Q: What chemical problem does this site pose?

A: The target is the rRNA maturation RNase YbeY from Candidatus Chisholmbacteria. Its site mixes aromatic and aliphatic side chains with charged ones, so a binder must cover greasy surface without stranding a charge away from water. Every structure and binding effect described here is computed, and none is measured.

Q: These are the sequences, each numbered consecutively along its chain.

Target: MVKIVIRAEARFPVNRDRVRGAVGKVVDEYGVKEAVVNVIVVGKRQMAKLNRQWLGREGATDVLSFPLEDVESRESSQAGFVYPPDLPLMLGDVVVCWPEAIKQAAERNVLVDDEVAMLVEHGLRHLLGEHHD

Starting nanobody: QVQLVESGGGLVQAGGSLRLSCTASGRTFSIGVMAWFRQAPGKERDRVSAISRGGSYTWYHDSVKGRFTISRDNAKNTVYLQMNSLKPEDTAVYYCAAALSIVEFVLGGFDYWGQGTQVTVSS

Predicted complex (target, then binder):
Amino acid sequence: MVKIVIRAEARFPVNRDRVRGAVGKVVDEYGVKEAVVNVIVVGKRQMAKLNRQWLGREGATDVLSFPLEDVESRESSQAGFVYPPDLPLMLGDVVVCWPEAIKQAAERNVLVDDEVAMLVEHGLRHLLGEHHD
Amino acid sequence: QVQLVESGGGLVQAGGSLRLSCTASGRTFSIGVMAWFRQAPGKERDRVSAISRGGSYTWYHDSVKGRFTISRDNAKNTVYLQMNSLKPEDTAVYYCAAALSIVEFVLGGFDYWGQGTQVTVSS
């Protein structure tokens, strides 16, 4: 079972079912059976703070991903005690900037809900397949 | 619930070193970030340093960069703050805090706090 936690301020009218569908699609592609995924929707100011404080980058961007667990450590147990096998995998945070999603949806002539879903998919693929360096 | 227990505070002369520890117990699998805060007498609590659960993301207040090092041992659910080249200005109560994600560190929502440990740096 994949648990999806979606957090957004009321001023960001996120289509939660569309986001859950986007997450479900990606986790199915990767064969993930049990995990927790946090999807967080923020404004430009909050995104810029996250980008600067954790990544040393200036300005807002459309999506950020922050892995919570080292997948290699989970599979490479040390004396069998790093992670109990029955705990869900905490994949991490996918953070979407709502104003950037609106801008990109307009530029691409698509619905905001579809643009947000694409950003969530991109961010989650980054967590699952491209975080292992 | 999560409980946080700090240790390692004390009295030290300027230029000296201390190592603070914070051990988490309880539902620790839900913790995505651990952080150190400090509060000097008569001042507001301020951020000192933070580290993500996996250790890949660290942050330091400018006033402590190059002097303090945060690290963690996930097997022990413990975070350390190595404090070197201590100054009288570092005198404060140091608090360990924890939250669900590193996003919360930026957005200000910490759910769990330790009791604090006193660090006093004499001249």
């Amino acid at each position: 079972m994949v648990k999806i936690v979606i957090r957004a301020e009321a001023r960001f009218p996120v289509n939660r079912d569309r986001v859950r569908g986007a997450v479900g699609k990606v986790v199915d592609e990767y064969g993930v059976k049990e995990a927790v995924v946090n999807v967080i929707v923020v404004g430009k100011r909050q995104m810029a703070k996250l980008n600067r404080q954790w990544l040393g980058r200036e300005g807002a961007t459309d999506v950020l991903s922050f892995p919570l667990e080292d997948v290699e450590s989970r599979e490479s147990s040390q004396a069998g005690f790093v992670y109990p096998p029955d705990l869900p995998l905490m994949l991490g945070d996918v953070v979407v900037c709502w104003p950037e999603a609106i801008k990109q949806a307009a530029e691409r002539n698509v619905l905001v809900d579809d643009e947000v879903a694409m950003l969530v998919e991109h961010g989650l693929r980054h967590l699952l397949g491209e975080h292992h360096d | 619930q999560v409980q946080l227990v700090e240790s390692g505070g004390g009295l030290v002369q300027a230029g000296g070193s201390l190592r603070l520890s914070c051990t988490a117990s309880g539902r620790t699998f839900s913790i995505g970030v651990m952080a150190w805060f400090r509060q000097a007498p008569g001042k507001e609590r301020d951020r000192v340093s933070a580290i993500s659960r996996g250790g890949s993301y660290t942050w330091y207040h400018d006033s402590v960069k190059g002097r303090f090092t945060i690290s963690r041992d996930n097997a022990k659910n413990t975070v350390y703050l190595q404090m070197n080249s201590l100054k009288p200005e570092d005198t404060a109560v140091y608090y360990c805090a924890a939250a669900l994600s590193i996003v919360e560190f930026v957005l200000g929502g910490f759910d769990y706090w330790g009791q604090g440990t006193q660090v006093t740096v004499s001249s």

Taking this nanobody as the parent sequence, what does alanine in place of Gly32 do?

A: It leaves the complex's predicted stability about the same, so the parent sequence stays. Either residue only grazes the target's Leu68. The binder shifts, bringing CDR1 against the target's Phe81, Tyr83 and Pro84 with no net benefit.

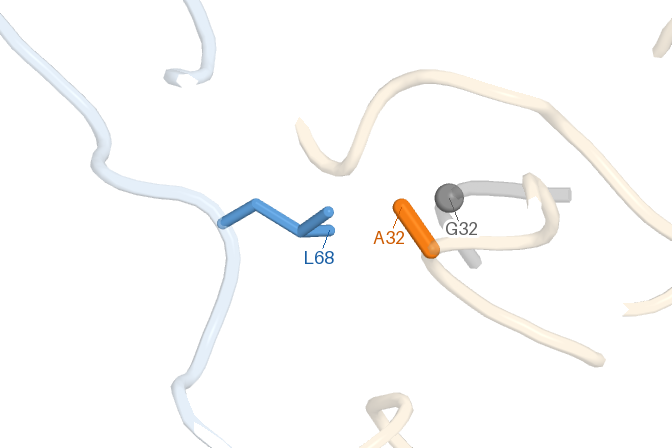
Alanine in place of Gly32 near the target's Leu68, with the old side chain gray, the new one orange and target residues blue. Throughout, dashed lines are the polar contacts of just the one model drawn; the description keeps to bonds found in a majority of the models.

Q: What about isoleucine in place of Gly32, glutamate in place of Arg53, threonine in place of Tyr57 and glycine in place of Ile102?

A: This variant is far less likely to bind, by the model, and is dropped. It has no reliable binding arrangement. Tyr57 in CDR2 and Ile102 in CDR3 both cover the target's Trp54 and Phe66 in the parent sequence, so shrinking them plausibly hurts, though no edit is isolated.

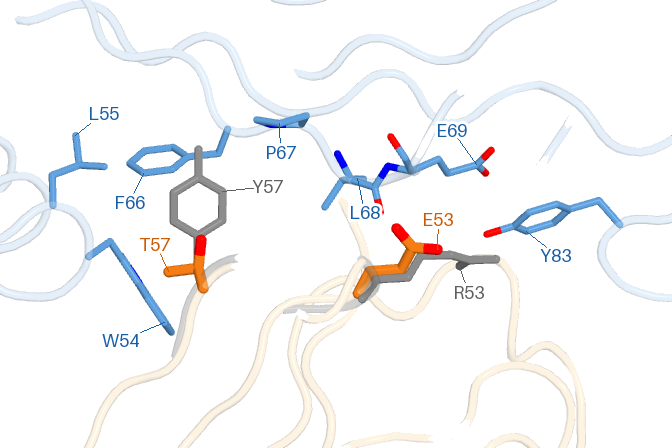
Threonine in place of Tyr57 and glutamate in place of Arg53, overlaid on the parent's pose near the target's Trp54, Phe66 and Glu69.

Q: Asparagine in place of Gly54, lysine in place of Ser56 and methionine in place of Ile102?

A: Together they are predicted to stabilize the complex, and this becomes the parent sequence. The binder's Asn54 hydrogen-bonds to the backbone of the target's Pro67 and Leu68, where glycine hardly reached. Flexible Met102 keeps isoleucine's contacts, extends to the target's Leu68 and adds a backbone hydrogen bond to its Asp93. Lys56, like the serine, has no steady partner. The credit cannot be divided.

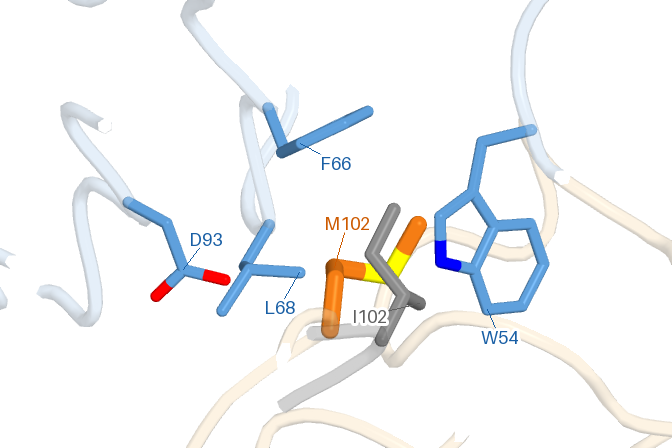
Methionine in place of Ile102 beside the target's Trp54, Phe66, Leu68 and Asp93.

Q: Serine in place of Tyr57, alone?

A: That is predicted to destabilize the complex severely and is discarded. Tyrosine lies against the target's Trp54, Leu55, Phe66 and Pro67, whereas serine yields no dependable placement. A hydroxyl without the ring apparently cannot cover this nonpolar patch.

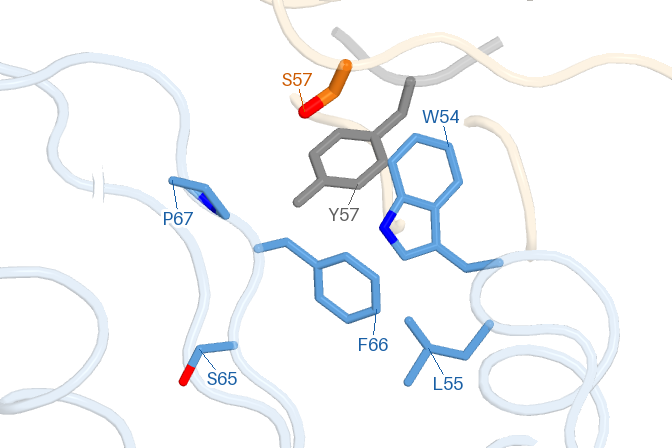
Serine in place of Tyr57 by the target's Trp54, Leu55, Phe66 and Pro67.

Q: Phenylalanine in place of Asn54, asparagine in place of Trp59 and isoleucine in place of Leu107?

A: The variant is about as likely to bind, by the model, so the parent sequence stands. The binder's Phe54 trades hydrogen bonds for packing against the target's Leu68, Glu69 and Tyr83. Asn59 mostly gives up tryptophan's hold on the target's Gln53 and Trp54, while Ile107 meets its Gln46 as leucine does. Gains and losses may cancel.

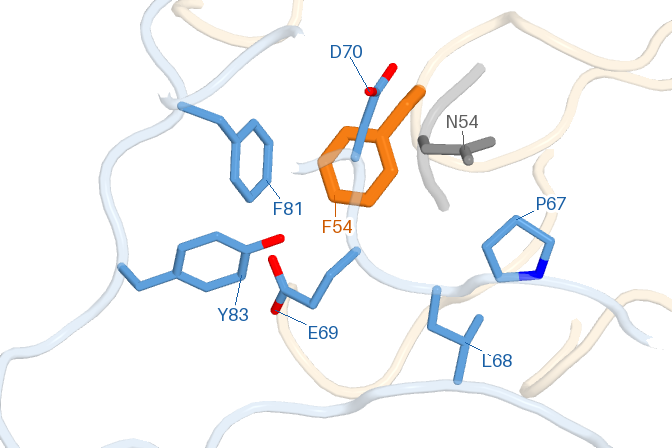
Phenylalanine in place of Asn54 near the target's Leu68, Glu69 and Tyr83.

Q: Alanine in place of Gly32, threonine in place of Val33 and aspartate in place of Tyr57?

A: Binding is much less likely, by the model, and the edits are set aside. No convincing complex emerges. Val33 and Tyr57 both rest on the target's Trp54 in the parent sequence, and both replacements are more polar. Given the serine result, losing tyrosine could be enough.

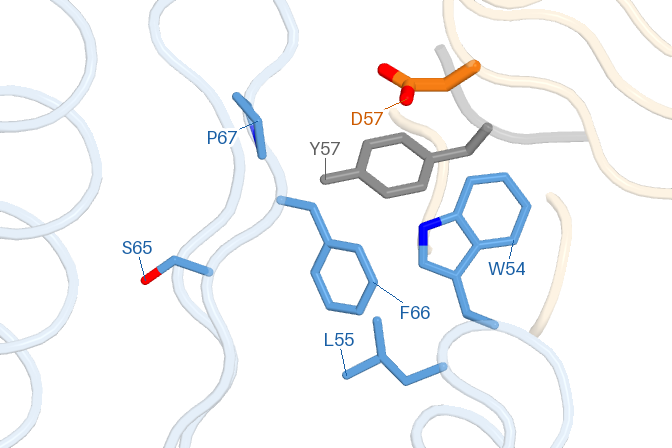
Aspartate in place of Tyr57 by the target's Trp54, Leu55, Phe66 and Pro67.

Q: Tyrosine in place of Phe29?

A: This edit is predicted to stabilize the complex and joins the parent sequence. In CDR1, phenylalanine touches the target's Pro88, and tyrosine reaches its Leu87 too. The slightly longer side chain may cover that loop better; no hydrogen bond from the hydroxyl is evident.

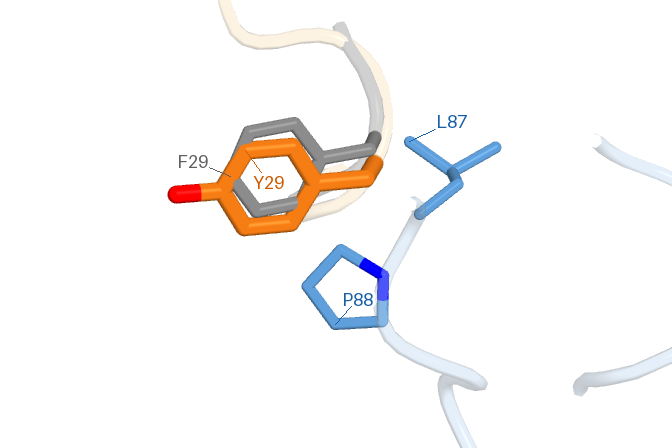
Tyrosine in place of Phe29 beside the target's Leu87 and Pro88.

Q: Threonine in place of Tyr29, glutamate in place of Tyr57, aspartate in place of Ser101 and phenylalanine in place of Leu107?

A: The set is predicted to destabilize the complex greatly and is not kept. Thr29 loses the target's Pro88, and Glu57 retains only Trp54 of tyrosine's patch. Asp101 forms a salt bridge with the target's Arg7 but sits near its like-charged Asp93. Phe107 spreads onto the target's Lys49 and Leu50, evidently without compensating.

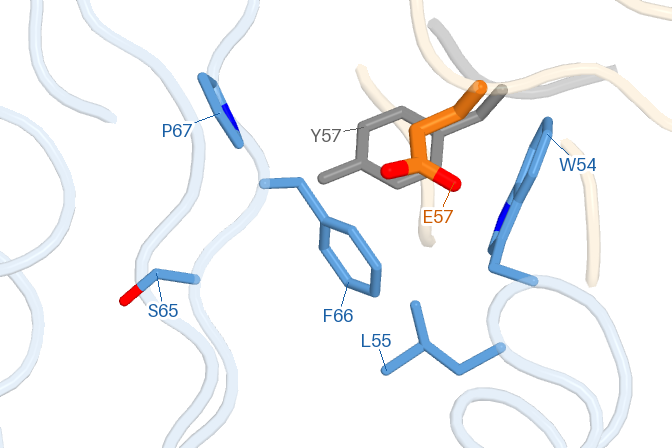
Glutamate in place of Tyr57 near the target's Trp54, Leu55, Phe66 and Pro67.

Q: Lysine in place of Met102?

A: By the model, the variant is far less likely to bind, so methionine stays. It nestles against the target's Trp54, Phe66 and Leu68, while lysine gives no trustworthy arrangement. The two are similar in length, which suggests that burying a charge is the problem, even with the target's Asp93 nearby.

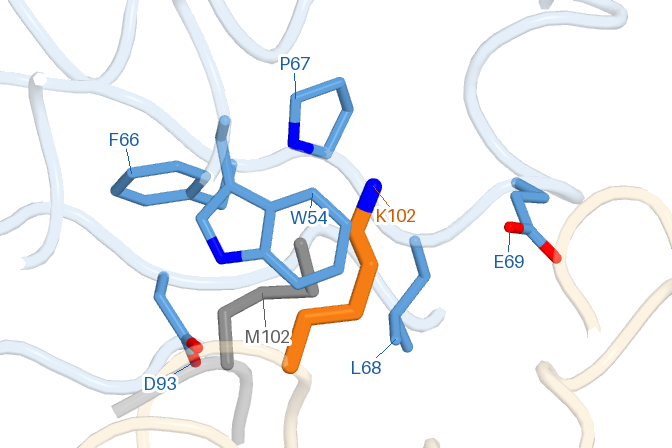
Lysine in place of Met102 amid the target's Trp54, Phe66, Leu68 and Asp93.

Q: Glutamate in place of Tyr29, isoleucine in place of Asn54 and tryptophan in place of Tyr57?

A: These are predicted to destabilize the complex sharply and are dropped. The binder shifts, Glu29 only brushes the target's Leu87, and Ile54 moves toward its Glu69 and Tyr83. Of tyrosine's partners, Trp57 keeps only the target's Trp54. A larger ring may fit poorly, though the other edits cloud that reading.

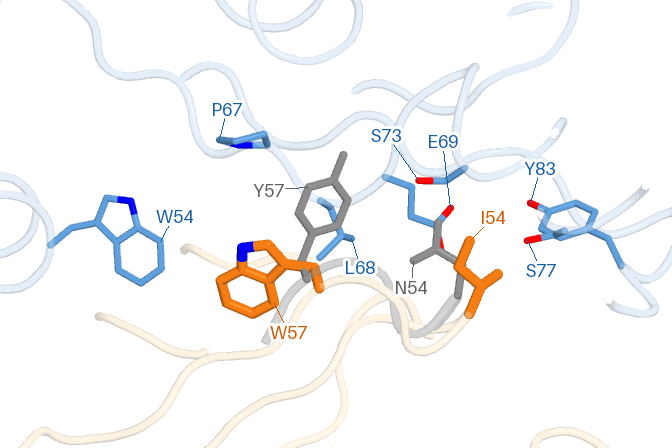
Isoleucine in place of Asn54 and tryptophan in place of Tyr57, with the old binder overlaid on the new pose near the target's Trp54, Glu69 and Tyr83.

Q: Tryptophan in place of Arg53, histidine in place of Asn54 and glutamate in place of Tyr57?

A: Binding becomes far less likely, by the model, and the parent sequence remains. The binder's Arg53 pairs with the target's Glu69 and leans on its Leu68 and Met90. In the repositioned variant, neither Trp53 nor Glu57 holds a steady contact, and His54 meets only the target's Met90. CDR2 has largely let go.

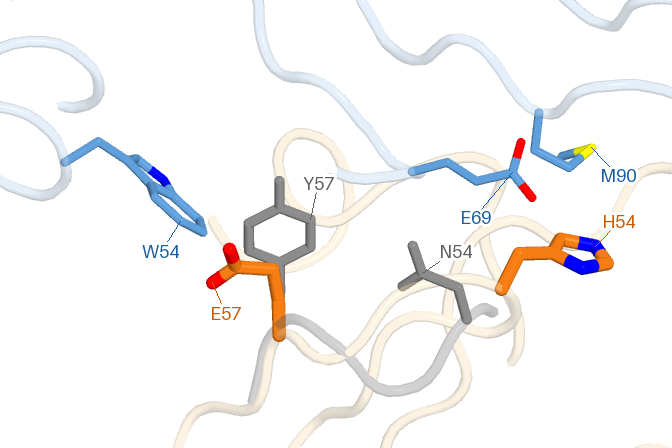
Histidine in place of Asn54 and glutamate in place of Tyr57, with the old binder overlaid on the new pose near the target's Trp54, Glu69 and Met90.

Q: Aspartate in place of Glu104?

A: It is predicted to destabilize the complex, so glutamate stays. Both form a salt bridge with the target's Arg7, but the binder's Val33 loses the target's Trp54, and Tyr57 loses its Leu55. The shorter acid may hold the bridge at the expense of packing elsewhere.

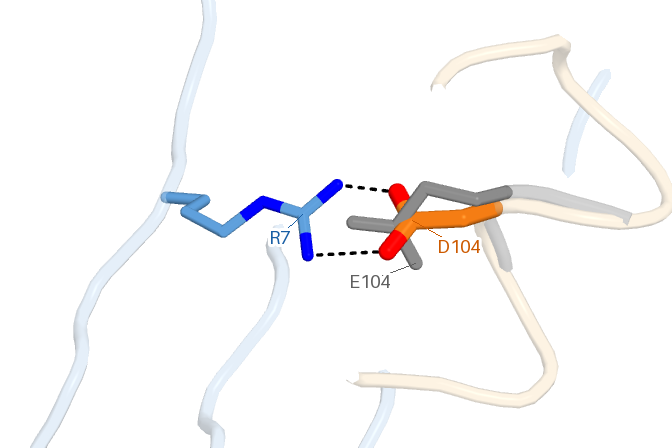
Aspartate in place of Glu104 beside the target's Arg7.

Q: Alanine in place of Gly32, glycine in place of Asn54, asparagine in place of Leu107 and aspartate in place of Gly109?

A: This variant is more likely to bind, by the model, and becomes the parent sequence. Asn107 replaces leucine's packing with a hydrogen bond to the target's Gln46, a natural pairing of amides. The binder's Val103 gains the target's Val42 and Val95. Ala32 still only skims the target, and Asp109 has no steady partner. The gain comes despite losing Asn54's hydrogen bonds and Arg53's salt bridge, and no single edit can claim it.

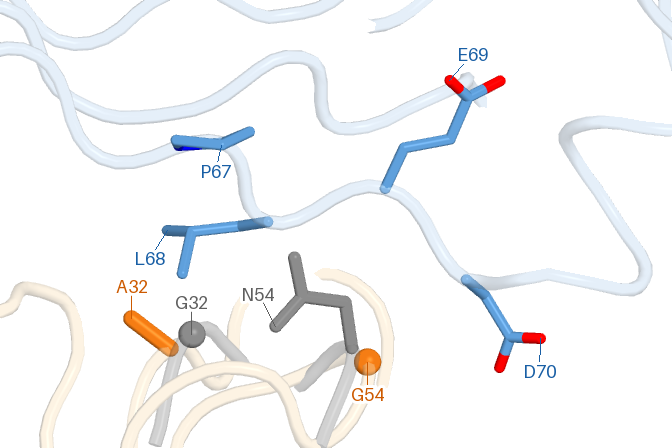
Glycine in place of Asn54 and alanine in place of Gly32 near the target's Pro67, Leu68, Glu69 and Asp70.

Q: Aspartate in place of Phe105?

A: A large destabilization of the complex is predicted, and phenylalanine is retained. Its ring lies against the target's Trp54, whereas aspartate makes no lasting contact. A small, water-seeking acid presumably cannot replace that aromatic surface.

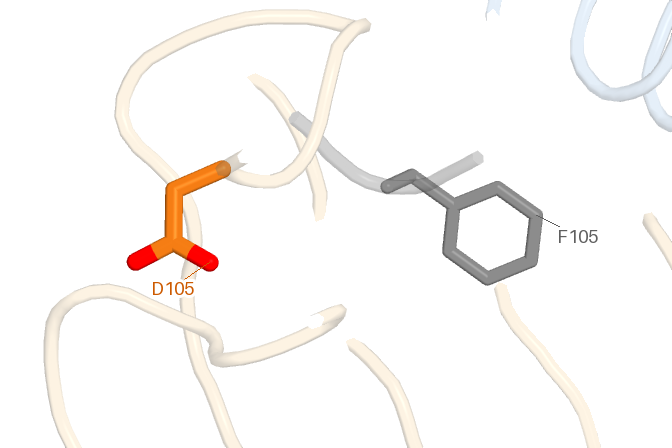
Aspartate in place of Phe105, with the old binder overlaid on the new pose and no target residue close enough to draw.

Q: Phenylalanine in place of Tyr29, asparagine in place of Leu100, isoleucine in place of Met102 and leucine in place of Phe105?

A: The combination is much less likely to bind, by the model, and is discarded. Phe29 still reaches the target's Pro88, and Asn100 gains a backbone hydrogen bond to its Asn38. Ile102 loses the target's Leu68, while Leu105 keeps its Trp54. So much survives that the contacts don't explain the size of the loss.

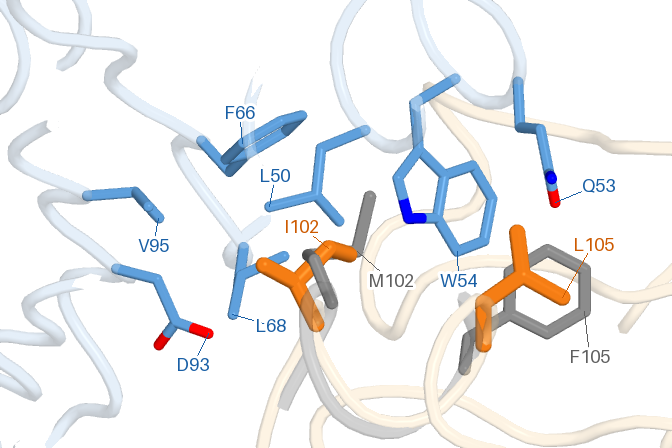
Isoleucine in place of Met102 and leucine in place of Phe105 near the target's Trp54, Phe66, Leu68 and Asp93.

Q: Glycine in place of Ser52, aspartate in place of Gly54, phenylalanine in place of Ser101 and leucine in place of Phe105?

A: They are predicted to destabilize the complex heavily, and none is kept. Phe101 spreads across the target's strands, including Arg7, Ile40 and Asp93, where serine hardly touches. But the binder shifts, and Leu105 and Val33 slip away from the target's Trp54. Gly52 and Asp54 offer little contact. The added bulk may pry the binder off its seat.

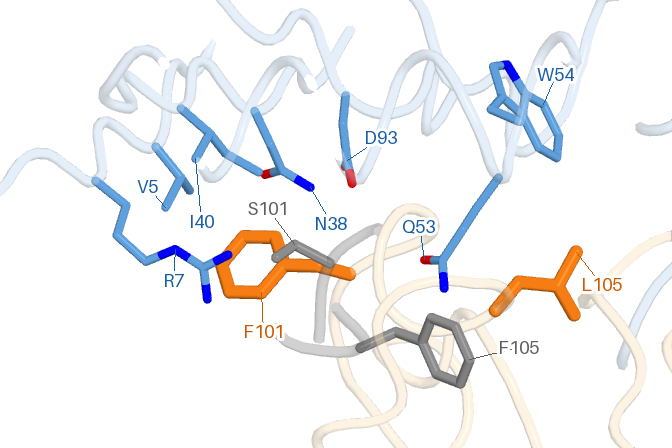
Phenylalanine in place of Ser101 and leucine in place of Phe105 near the target's Arg7, Ile40, Trp54 and Asp93.

Q: Arginine in place of Ala50, phenylalanine in place of Tyr57, valine in place of Phe105 and leucine in place of Asn107?

A: By the model, binding is far less likely, so the parent sequence holds. With the binder displaced, Phe57 leaves tyrosine's patch for the target's Leu68, and both Arg50 and Val105 are out of reach of its Trp54. Leu107 swaps a hydrogen bond for packing along the target's helix. Whether tyrosine's hydroxyl matters cannot be separated out.

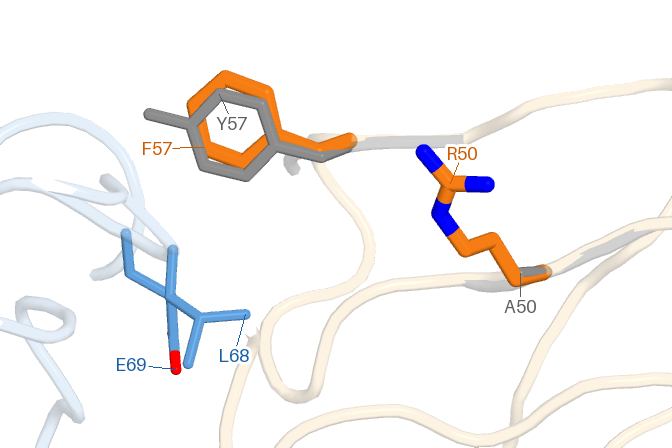
Phenylalanine in place of Tyr57 and arginine in place of Ala50, with the old binder overlaid on the new pose near the target's Leu68 and Glu69.

Q: Isoleucine in place of Tyr57?

A: This is predicted to destabilize the complex strongly, and tyrosine stays. Isoleucine keeps the target's Trp54 and Phe66 but misses its Leu55 and Pro67. Being nonpolar seems insufficient here without tyrosine's shape and reach.

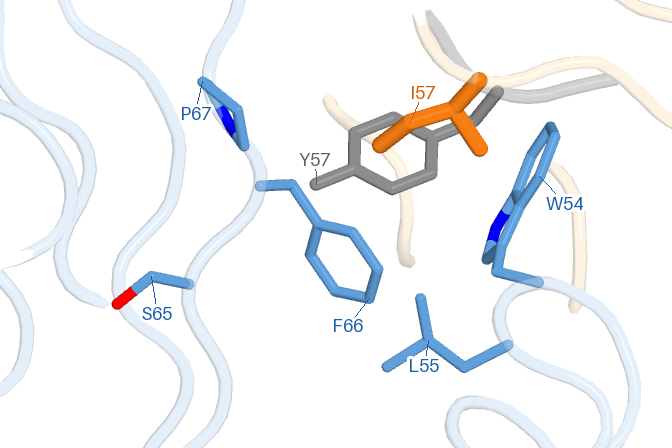
Isoleucine in place of Tyr57 beside the target's Trp54, Leu55, Phe66 and Pro67.

Q: Which design is best overall?

A: The current parent sequence, which differs from the start by Tyr29, Ala32, Lys56, Met102, Asn107 and Asp109. It is far more likely to bind, by the model, and its interface is confidently predicted. Here Lys56 also forms a salt bridge with the target's Glu130.

Final nanobody: QVQLVESGGGLVQAGGSLRLSCTASGRTYSIAVMAWFRQAPGKERDRVSAISRGGKYTWYHDSVKGRFTISRDNAKNTVYLQMNSLKPEDTAVYYCAAALSMVEFVNGDFDYWGQGTQVTVSS

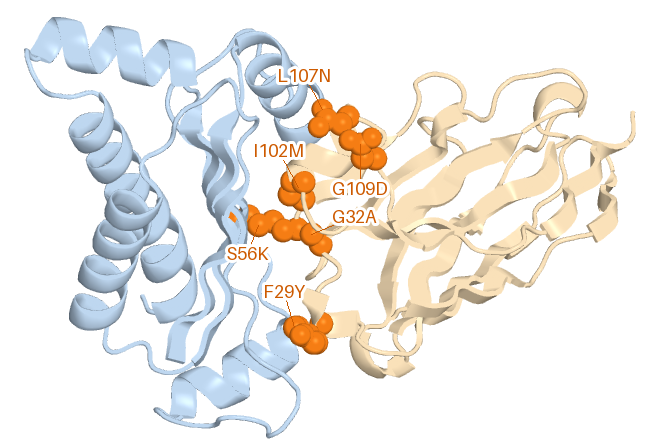
The whole final complex, with the target pale blue, the binder pale orange and side chains that differ from the start as orange spheres.

Q: What does this target want from a binder?

A: The predictions favor a nonpolar enclosure around the target's Trp54 and Phe66. The binder's Tyr57, Met102 and Phe105 carry it, joined on Trp54 by Val33 and Trp59. Position 57 suits tyrosine specifically, 102 an uncharged hydrophobic chain, and 105 an aromatic ring. Alongside, the binder's Val103 covers the target's Ile40, Val42, Leu50 and Val95.

At the edges, they favor tyrosine at binder position 29 against the target's Pro88 and glutamate at 104 reaching its Arg7. Asparagine at 107 suits the target's Gln46, though it is never tested alone, and position 54 tolerates several side chains. The predictions argue against shrinking Tyr57, putting charge at 102 or 105, shortening Glu104, and gaining peripheral contacts at the cost of the grip on the target's Trp54.